User: The target is a bacterial DUF4258 domain-containing protein. What site does this 92-residue minibinder address?

Target: MPRRTLERIRAAIRKGSYDMTVHAVEEMAEDELDMTDVEISIQSGRIMKTEKGDPRGARQTIHGTGADRTTHVGTVGRFTGTGRYLIVTVYKVTDA

Starting binder: ETLEEIRRDFARLLFLFLGGYAPPLELLEGIPTDPAEREAALAEARRRAPIYEALDPPEREDYFVRITPEMRERLERFQREYARRVRRVRAQ

Backbone model:
């Protein structure tokens, strides 16, 4: 259920039970997003899409805003076998 | 120095520094503040870049870092240094 899944993701972020791929960190730097932007976007955002085809875990696309409350920030992540949340991709959401 | 070179070096440093399991881990315990140490880290990151660049996208997800308070601080400092370099090149 999306609401329970989002609550679980938000809890993982608050507890520090999350990891980031090297790729996600690269994307943050290129878009000039910091960890606060990512964390706020998950706490303020909503699940836009769930992709269940990956055997490593369902992928959640979450869109929210960054710290400035105007920049739209997207993340893609999944839970891993350890129960931690892995953020795989971070990007600015564009309206184009 | 070009924006492409800065981006490439940044990605290579992230692979070396934040990949979590890239040997030798003791080579980079944090982002060096000393210029000579930073250049040595860049040289090592450039040497290891083919390992990361040869990975298929699914394999790259095995290279991740745990977000501890220390790692969070390192990432933020690293991002600020990258942003300064990008701004300097754009001002030229």
């Amino acid at each position: 259920m999306p609401r329970r899944t989002l609550e679980r993701i938000r809890a993982a972020i608050r507890k520090g039970s999350y990891d980031m791929t090297v790729h996600a960190v690269e994307e943050m730097a290129e878009d000039e997003l910091d960890m606060t932007d990512v964390e706020i976007s998950i706490q303020s955002g909503r699940i836009m899409k769930t992709e269940k085809g990956d055997p490593r875990g369902a992928r959640q696309t979450i869109h929210g805003t960054g710290a400035d409350r105007t920049t739209h920030v997207g993340t893609v992540g999944r839970f891993t076998g350890t129960g931690r949340y892995l953020i795989v991709t971070v990007y600015k959401v564009t309206d184009a | 120095e070009t924006l492409e070179e800065i981006r490439r070096d940044f990605a290579r440093l992230l692979f070396l520094f934040l990949g979590g399991y890239a040997p030798p881990l003791e080579l980079l315990e944090g982002i060096p503040t000393d210029p000579a140490e930073r250049e040595a880290a860049l040289a090592e990151a450039r040497r290891r870049a083919p390992i990361y660049e040869a990975l298929d996208p699914p394999e790259r997800e095995d290279y991740f870092v745990r977000i501890t308070p220390e790692m969070r601080e390192r990432l933020e400092r690293f991002q600020r240094e990258y942003a300064r370099r990008v701004r300097r090149v754009r001002a030229q």

Advisor: The site combines an exposed strand edge with neighbouring helices and loops, offering hydrophobic patches, acidic residues and an arginine cluster. All structures and binding outcomes here are computed, not measured. Each round mutates the template, meaning the best binder so far.

User: Suppose the template takes phenylalanine 10 to leucine, tyrosine 63 to arginine and isoleucine 67 to glutamine. Phe10 touches target Ala29, Tyr63 pairs backbones with target Val22, and Ile67 pairs with target Tyr18 while contacting target Asp19, Met20 and Met35. Which way would predicted binding move?

Advisor: Sharply downward, the prediction says. No reliable binding pose emerges, so the blame cannot be divided.

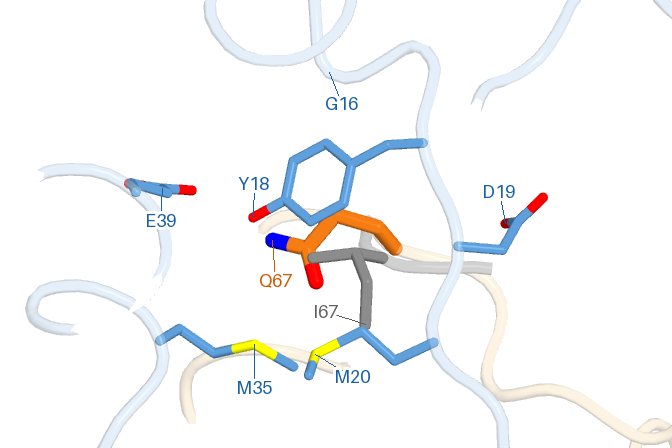
Isoleucine 67 to glutamine, with the old side chain gray, the new one orange and target residues, including Tyr18, Met20 and Met35, blue. Here and below, any dashes link polar atoms that lie close in one sampled model; the discussion ignores those that don't recur across predictions.

User: Do leucine 14 to methionine and arginine 72 to valine weaken the modelled hold? Leu14 lies against target Val25 and Glu26, while Arg72 reaches target Met35, Thr36 and Glu39.

Advisor: Yes, the predicted hold is greatly reduced, and the binder's placement becomes uncertain. Valine cannot reproduce arginine's salt bridge to target Glu39, though either mutation could be responsible.

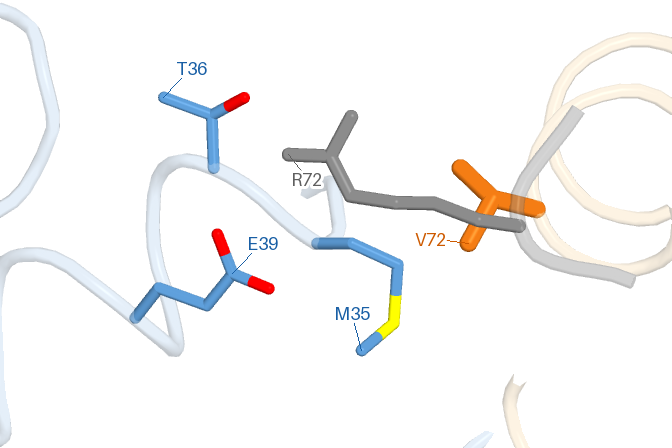
Arginine 72 to valine, beside target Met35, Thr36 and Glu39.

User: Binder Glu76 only grazes target Met35 and Thr36. Is the glutamate 76 to isoleucine variant predicted to bind less well?

Advisor: No, it is predicted to bind better and becomes the template. Ile76 settles against target Met35, which probably prefers a hydrophobic neighbour. Binder Gln79 gains a hydrogen bond to that methionine's backbone, and binder Arg80 and Arg90 form salt bridges with target Asp34 and Glu32, although binder Arg72 loses some contacts.

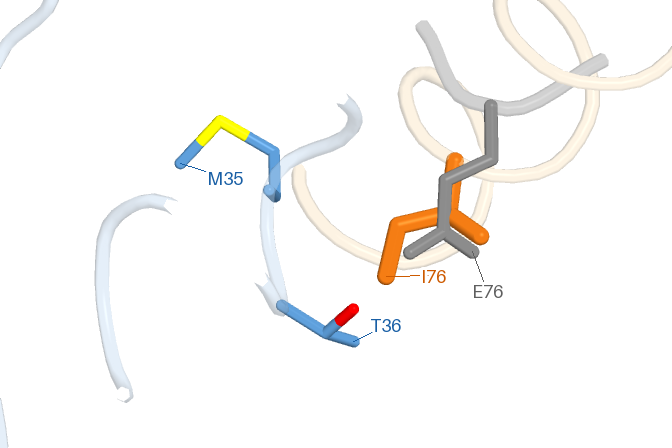
Glutamate 76 to isoleucine, beside target Met35 and Thr36.

User: Where would computed binding go with glutamate 61 to aspartate, isoleucine 67 to methionine and glutamine 79 to asparagine? Glu61 forms salt bridges with target Arg56, Arg59 and Arg78, Ile67 pairs with target Tyr18, and Gln79 meets target Asp34 and Met35.

Advisor: Far downward, by prediction. Asp61 loses the salt bridges, Met67 loses the backbone pairing, and Asn79 shifts to target Ala29 and Leu33. Aspartate may be too short to reach the arginines, but its effect is not isolated.

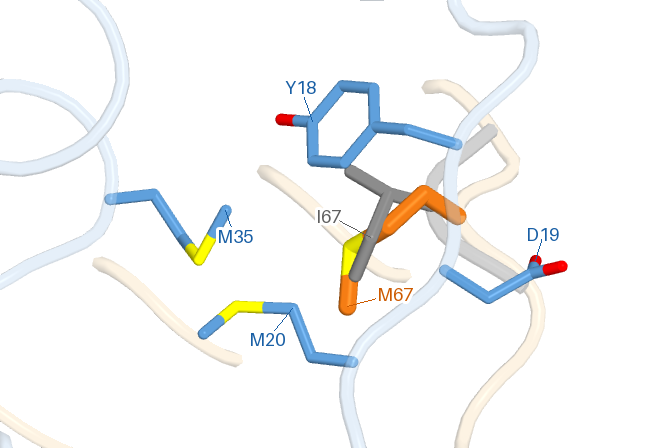
Isoleucine 67 to methionine, among target Tyr18, Asp19, Met20 and Met35.

User: Is the predicted hold reduced by phenylalanine 10 to methionine, leucine 18 to valine and leucine 75 to proline? Phe10 touches target Ala29, both leucines touch target Val25, and Leu75 also meets target Met35.

Advisor: Yes, the computed hold is much weaker, with no dependable pose. Proline plausibly disrupts the binder's fourth helix, though the other mutations may contribute.

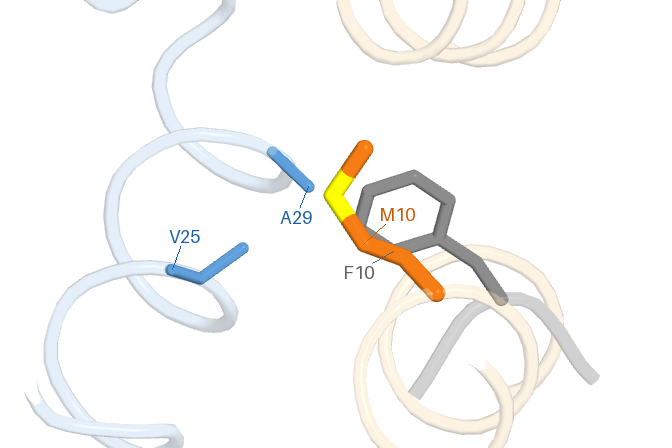
Phenylalanine 10 to methionine, near target Val25 and Ala29.

User: Is isoleucine 67 to phenylalanine alone expected to give a poorer binder? This loop residue rests against target Tyr18, Asp19, Met20 and Met35.

Advisor: Yes, predicted binding is worse. Phe67 keeps those neighbours but trades the backbone pairing with target Tyr18 for a backbone hydrogen bond to target Asp19. Methionine also loses that pairing, so isoleucine's compact, branched shape may hold the backbone in register.

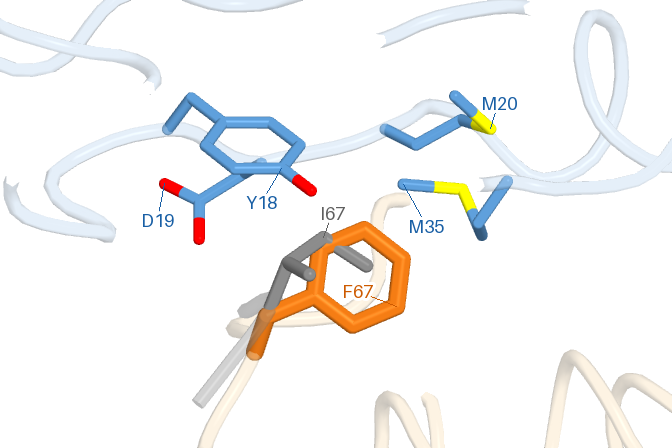
Isoleucine 67 to phenylalanine, among target Tyr18, Asp19, Met20 and Met35.

User: Binder Leu18 touches target Val25, while binder Ala83 has no lasting contact. Which way does modelled binding move with leucine 18 to alanine and alanine 83 to leucine?

Advisor: Upward, in the prediction, and both join the template. Ala18 only brushes target Val22, while Leu83 lies against target Glu32. Binder Arg87 gains a salt bridge to that glutamate, and binder Leu14 reaches target Val22. The added contacts may outweigh the lost one, but neither mutation can claim the credit alone.

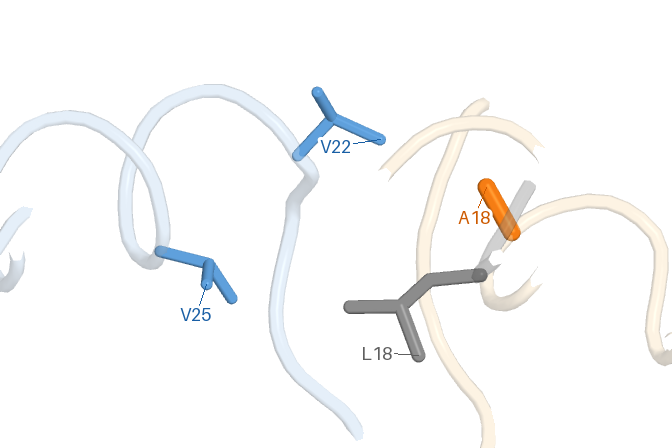
Leucine 18 to alanine, near target Val22 and Val25.

User: Do isoleucine 67 to glutamine and isoleucine 76 to glutamate loosen the predicted hold? Both isoleucines touch target Met35, and Ile67 pairs with target Tyr18.

Advisor: Yes, the modelled hold is far weaker. Both replacements still touch target Met35, but the Tyr18 pairing disappears, as do the links from binder Gln79 and Arg80 to target Asp34 and Met35. Polar side chains probably suit this hydrophobic patch poorly.

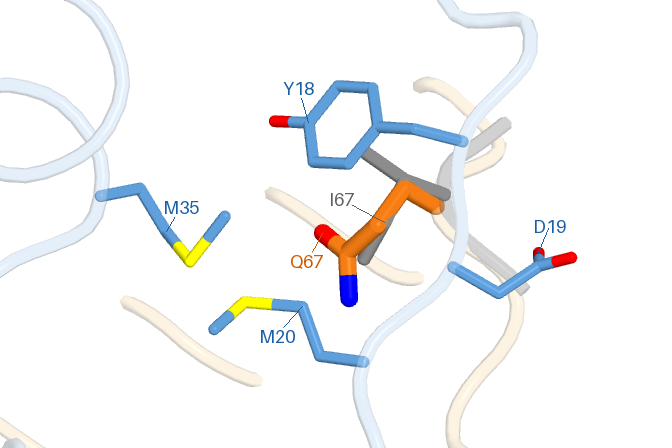
Isoleucine 67 to glutamine, among target Tyr18, Asp19, Met20 and Met35.

User: Is a variant with proline 58 to alanine, glutamine 79 to isoleucine and tyrosine 82 to arginine expected to bind less well? Pro58's backbone hydrogen-bonds to target Arg56, Gln79 bonds to target Met35's backbone, and Tyr82 touches target Ala29.

Advisor: Yes, far less well by prediction, and no trustworthy pose is found. Isoleucine's side chain cannot make glutamine's hydrogen bond, which is one of several possible causes.

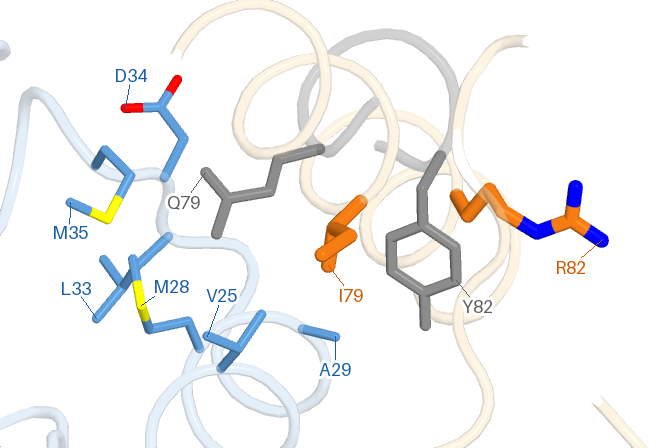
Glutamine 79 to isoleucine and tyrosine 82 to arginine, overlaid on the template's pose near target Ala29, Leu33, Asp34 and Met35.

User: If the template takes only proline 58 to glutamate, at that backbone contact with target Arg56, where does computed binding go?

Advisor: Downward, the prediction indicates. Glu58 keeps the bond and also leans against target Arg56. Elsewhere some contacts appear, but binder Gln79 loses its hydrogen bond and binder Arg80 its salt bridge. Proline's rigidity may matter more here than a complementary charge.

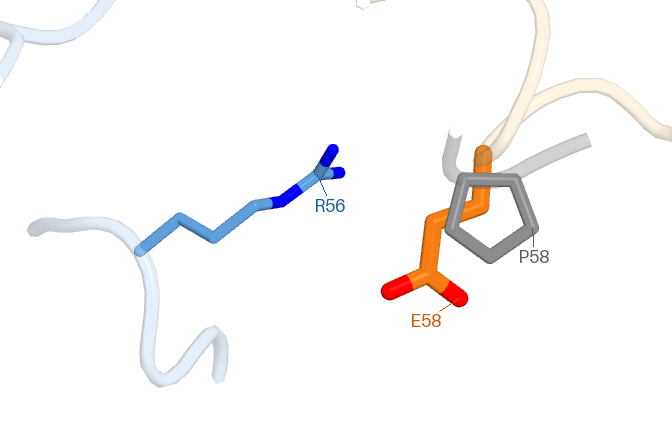
Proline 58 to glutamate, beside target Arg56.

User: Do tyrosine 52 to phenylalanine, tyrosine 82 to methionine and arginine 90 to isoleucine reduce the modelled hold? The original residues contact target Val22, Ala29 and Glu32, respectively.

Advisor: Yes, the expected hold drops steeply. Phe52 still touches target Val22, but Met82 has no stable contact and Ile90 cannot keep the salt bridge. Those losses along the fourth helix are plausible causes, though they are not separated.

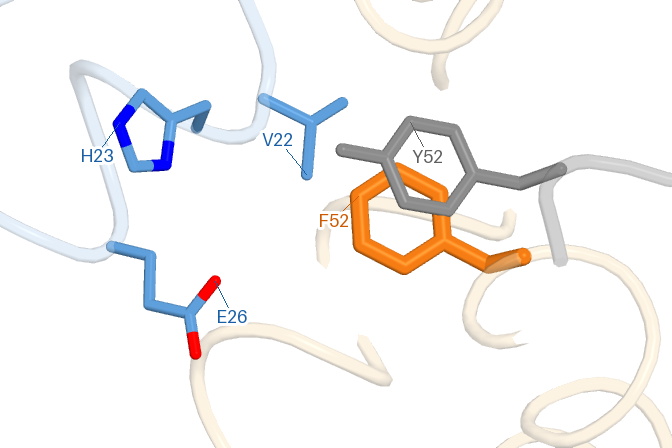
Tyrosine 52 to phenylalanine, near target Val22, His23 and Glu26.

User: Is computed binding poorer with phenylalanine 10 to tyrosine, phenylalanine 15 to methionine and proline 23 to tyrosine? Phe10 touches target Ala29, Phe15 skims target Val22 and Glu26, and Pro23 has no regular partner on the target.

Advisor: No, predicted binding improves, and all three enter the template. Tyr10 keeps target Ala29, Met15 fits against target Val22, and Tyr23 remains without a steady contact. Flexible methionine may fit better than the ring, but the gain belongs to the group.

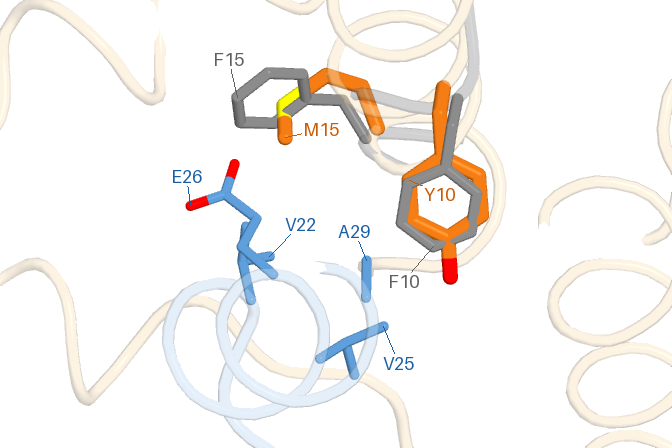
Phenylalanine 10 to tyrosine and phenylalanine 15 to methionine, near target Val22, Val25, Glu26 and Ala29.

User: Which direction would predicted binding take with isoleucine 6 to alanine and proline 58 to glutamate? Ile6 makes no lasting target contact, and Pro58's backbone bonds to target Arg56.

Advisor: Downward, as modelled. Ala6 stays off the target and Glu58 keeps the bond, while binder Arg87 loses its salt bridge to target Glu32. This fits a preference for proline, although Ala6 may contribute.

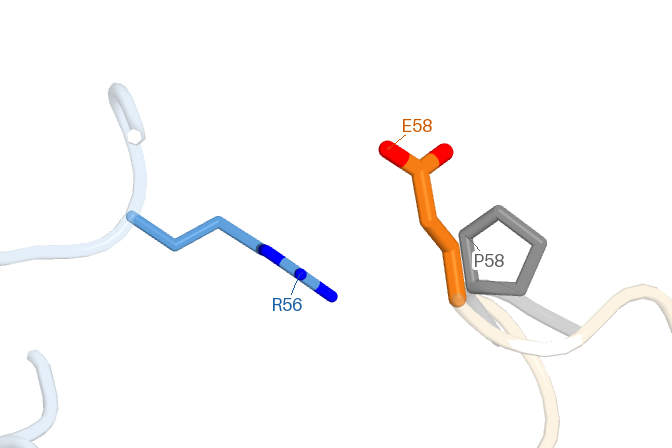
Proline 58 to glutamate, with target Arg56.

User: Binder Phe78 has no persistent target contact. Does phenylalanine 78 to lysine weaken the computed hold?

Advisor: Yes, the predicted hold is reduced. Lys78 does not engage the target either, so the contacts offer no explanation. The ring may support the binder's own fold.

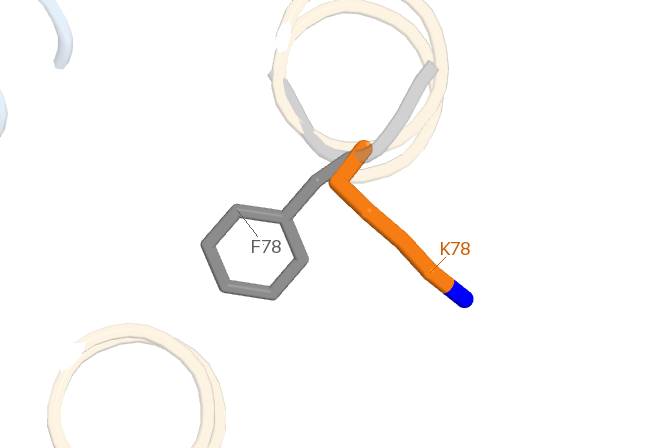
Phenylalanine 78 to lysine, with no target residue close enough to draw.

User: Is a variant with tyrosine 10 to valine, glutamate 61 to tyrosine and leucine 75 to methionine predicted to bind less well? Tyr10 touches target Ala29, Glu61 engages the target's arginine cluster, and Leu75 meets target Val25 and Met35.

Advisor: Yes, computed binding is much worse. Val10 loses its contact, while Met75 keeps both partners. Tyr61 hydrogen-bonds to target His23 but gives up the salt bridges. As in the aspartate round, leaving the arginines unpaired is a likely cost, though other mutations accompany it both times.

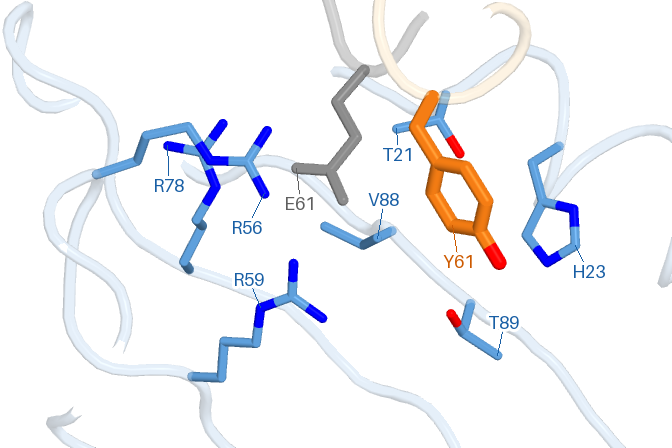
Glutamate 61 to tyrosine, near target His23, Arg56, Arg59, Arg78 and Val88.

User: Binder Tyr82 rests on target Ala29. Where would tyrosine 82 to phenylalanine send modelled binding?

Advisor: Downward, according to the prediction. Phe82 keeps that contact, but binder Arg87 loses its salt bridge to target Glu32. The hydroxyl may help position this end of the helix, though no direct bond explains its value.

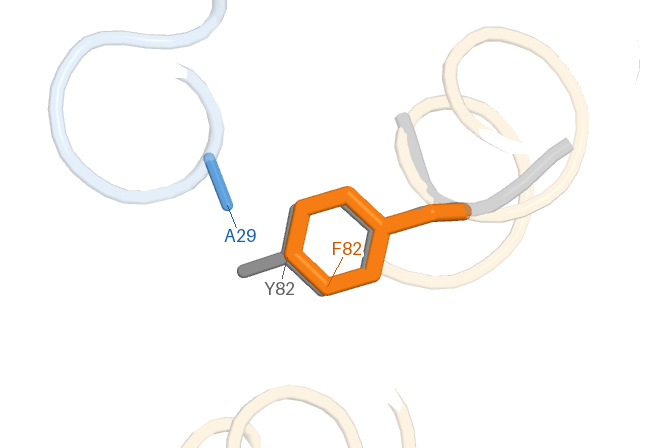
Tyrosine 82 to phenylalanine, beside target Ala29.

User: Is the expected hold reduced by tyrosine 63 to glycine, phenylalanine 64 to tyrosine and arginine 66 to lysine? Tyr63 pairs with target Val22, Phe64 touches target Asp19 and Leu86, and Arg66 lies against target Arg84 despite their like charges.

Advisor: Yes, the predicted hold is far weaker, and the pose is unresolved. Glycine may loosen the segment that pairs with the target's strand, but the three effects cannot be separated.

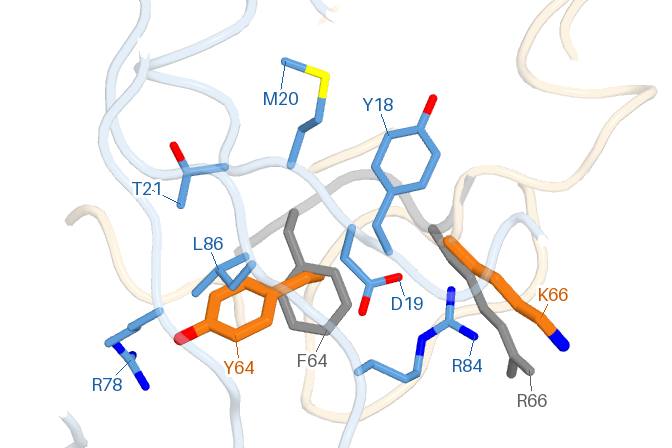
Phenylalanine 64 to tyrosine and arginine 66 to lysine, near target Asp19, Thr21, Arg84 and Leu86.

User: Which design comes out best overall?

Advisor: It is this template: ETLEEIRRDYARLLMLFAGGYAYPLELLEGIPTDPAEREAALAEARRRAPIYEALDPPEREDYFVRITPEMRERLIRFQREYLRRVRRVRAQ

It carries phenylalanine 10 to tyrosine, phenylalanine 15 to methionine, leucine 18 to alanine, proline 23 to tyrosine, glutamate 76 to isoleucine and alanine 83 to leucine. It is predicted to bind far better than the start, with a confidently modelled interface.

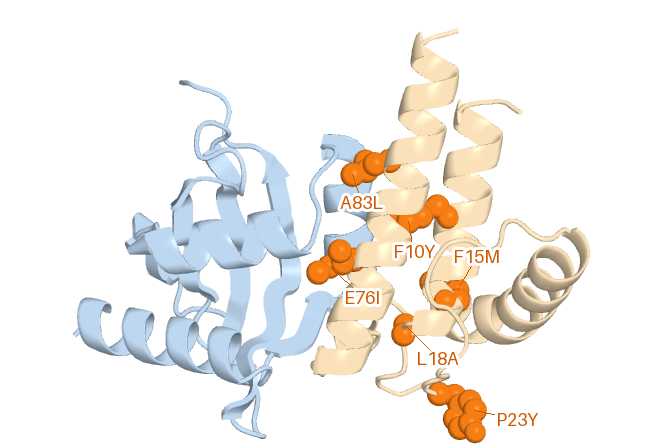
The final complex, with the target pale blue, the binder pale orange and side chains that differ from the start as orange spheres.

User: What does this target want from a binder?

Advisor: The predictions favor backbone pairing from binder Tyr63, Val65 and Ile67 to target Val22, Met20 and Tyr18, with isoleucine preferred at 67. Nearby, they favor a rigid proline at binder position 58 and a glutamate at 61 that reaches target Arg56, Arg59 and Arg78.

They also favor hydrophobic cover: binder Leu14, Met15 and Tyr52 around target Val22, binder Leu75 and Ile76 on target Met35, and binder Tyr10 and Tyr82 on target Ala29. Along the binder's fourth helix, Gln79 bonds to the target's backbone, while arginines 72, 80, 87 and 90 complement target Glu39, Asp34 and Glu32.

Single mutations argue against glutamate at binder positions 58 and 76, phenylalanine at 67 and 82, and lysine at 78. With less certainty, the combined rounds advise against shortening or neutralizing binder Glu61, making position 67 polar, removing salt-bridging arginines, or placing proline within the fourth helix or glycine in the pairing segment.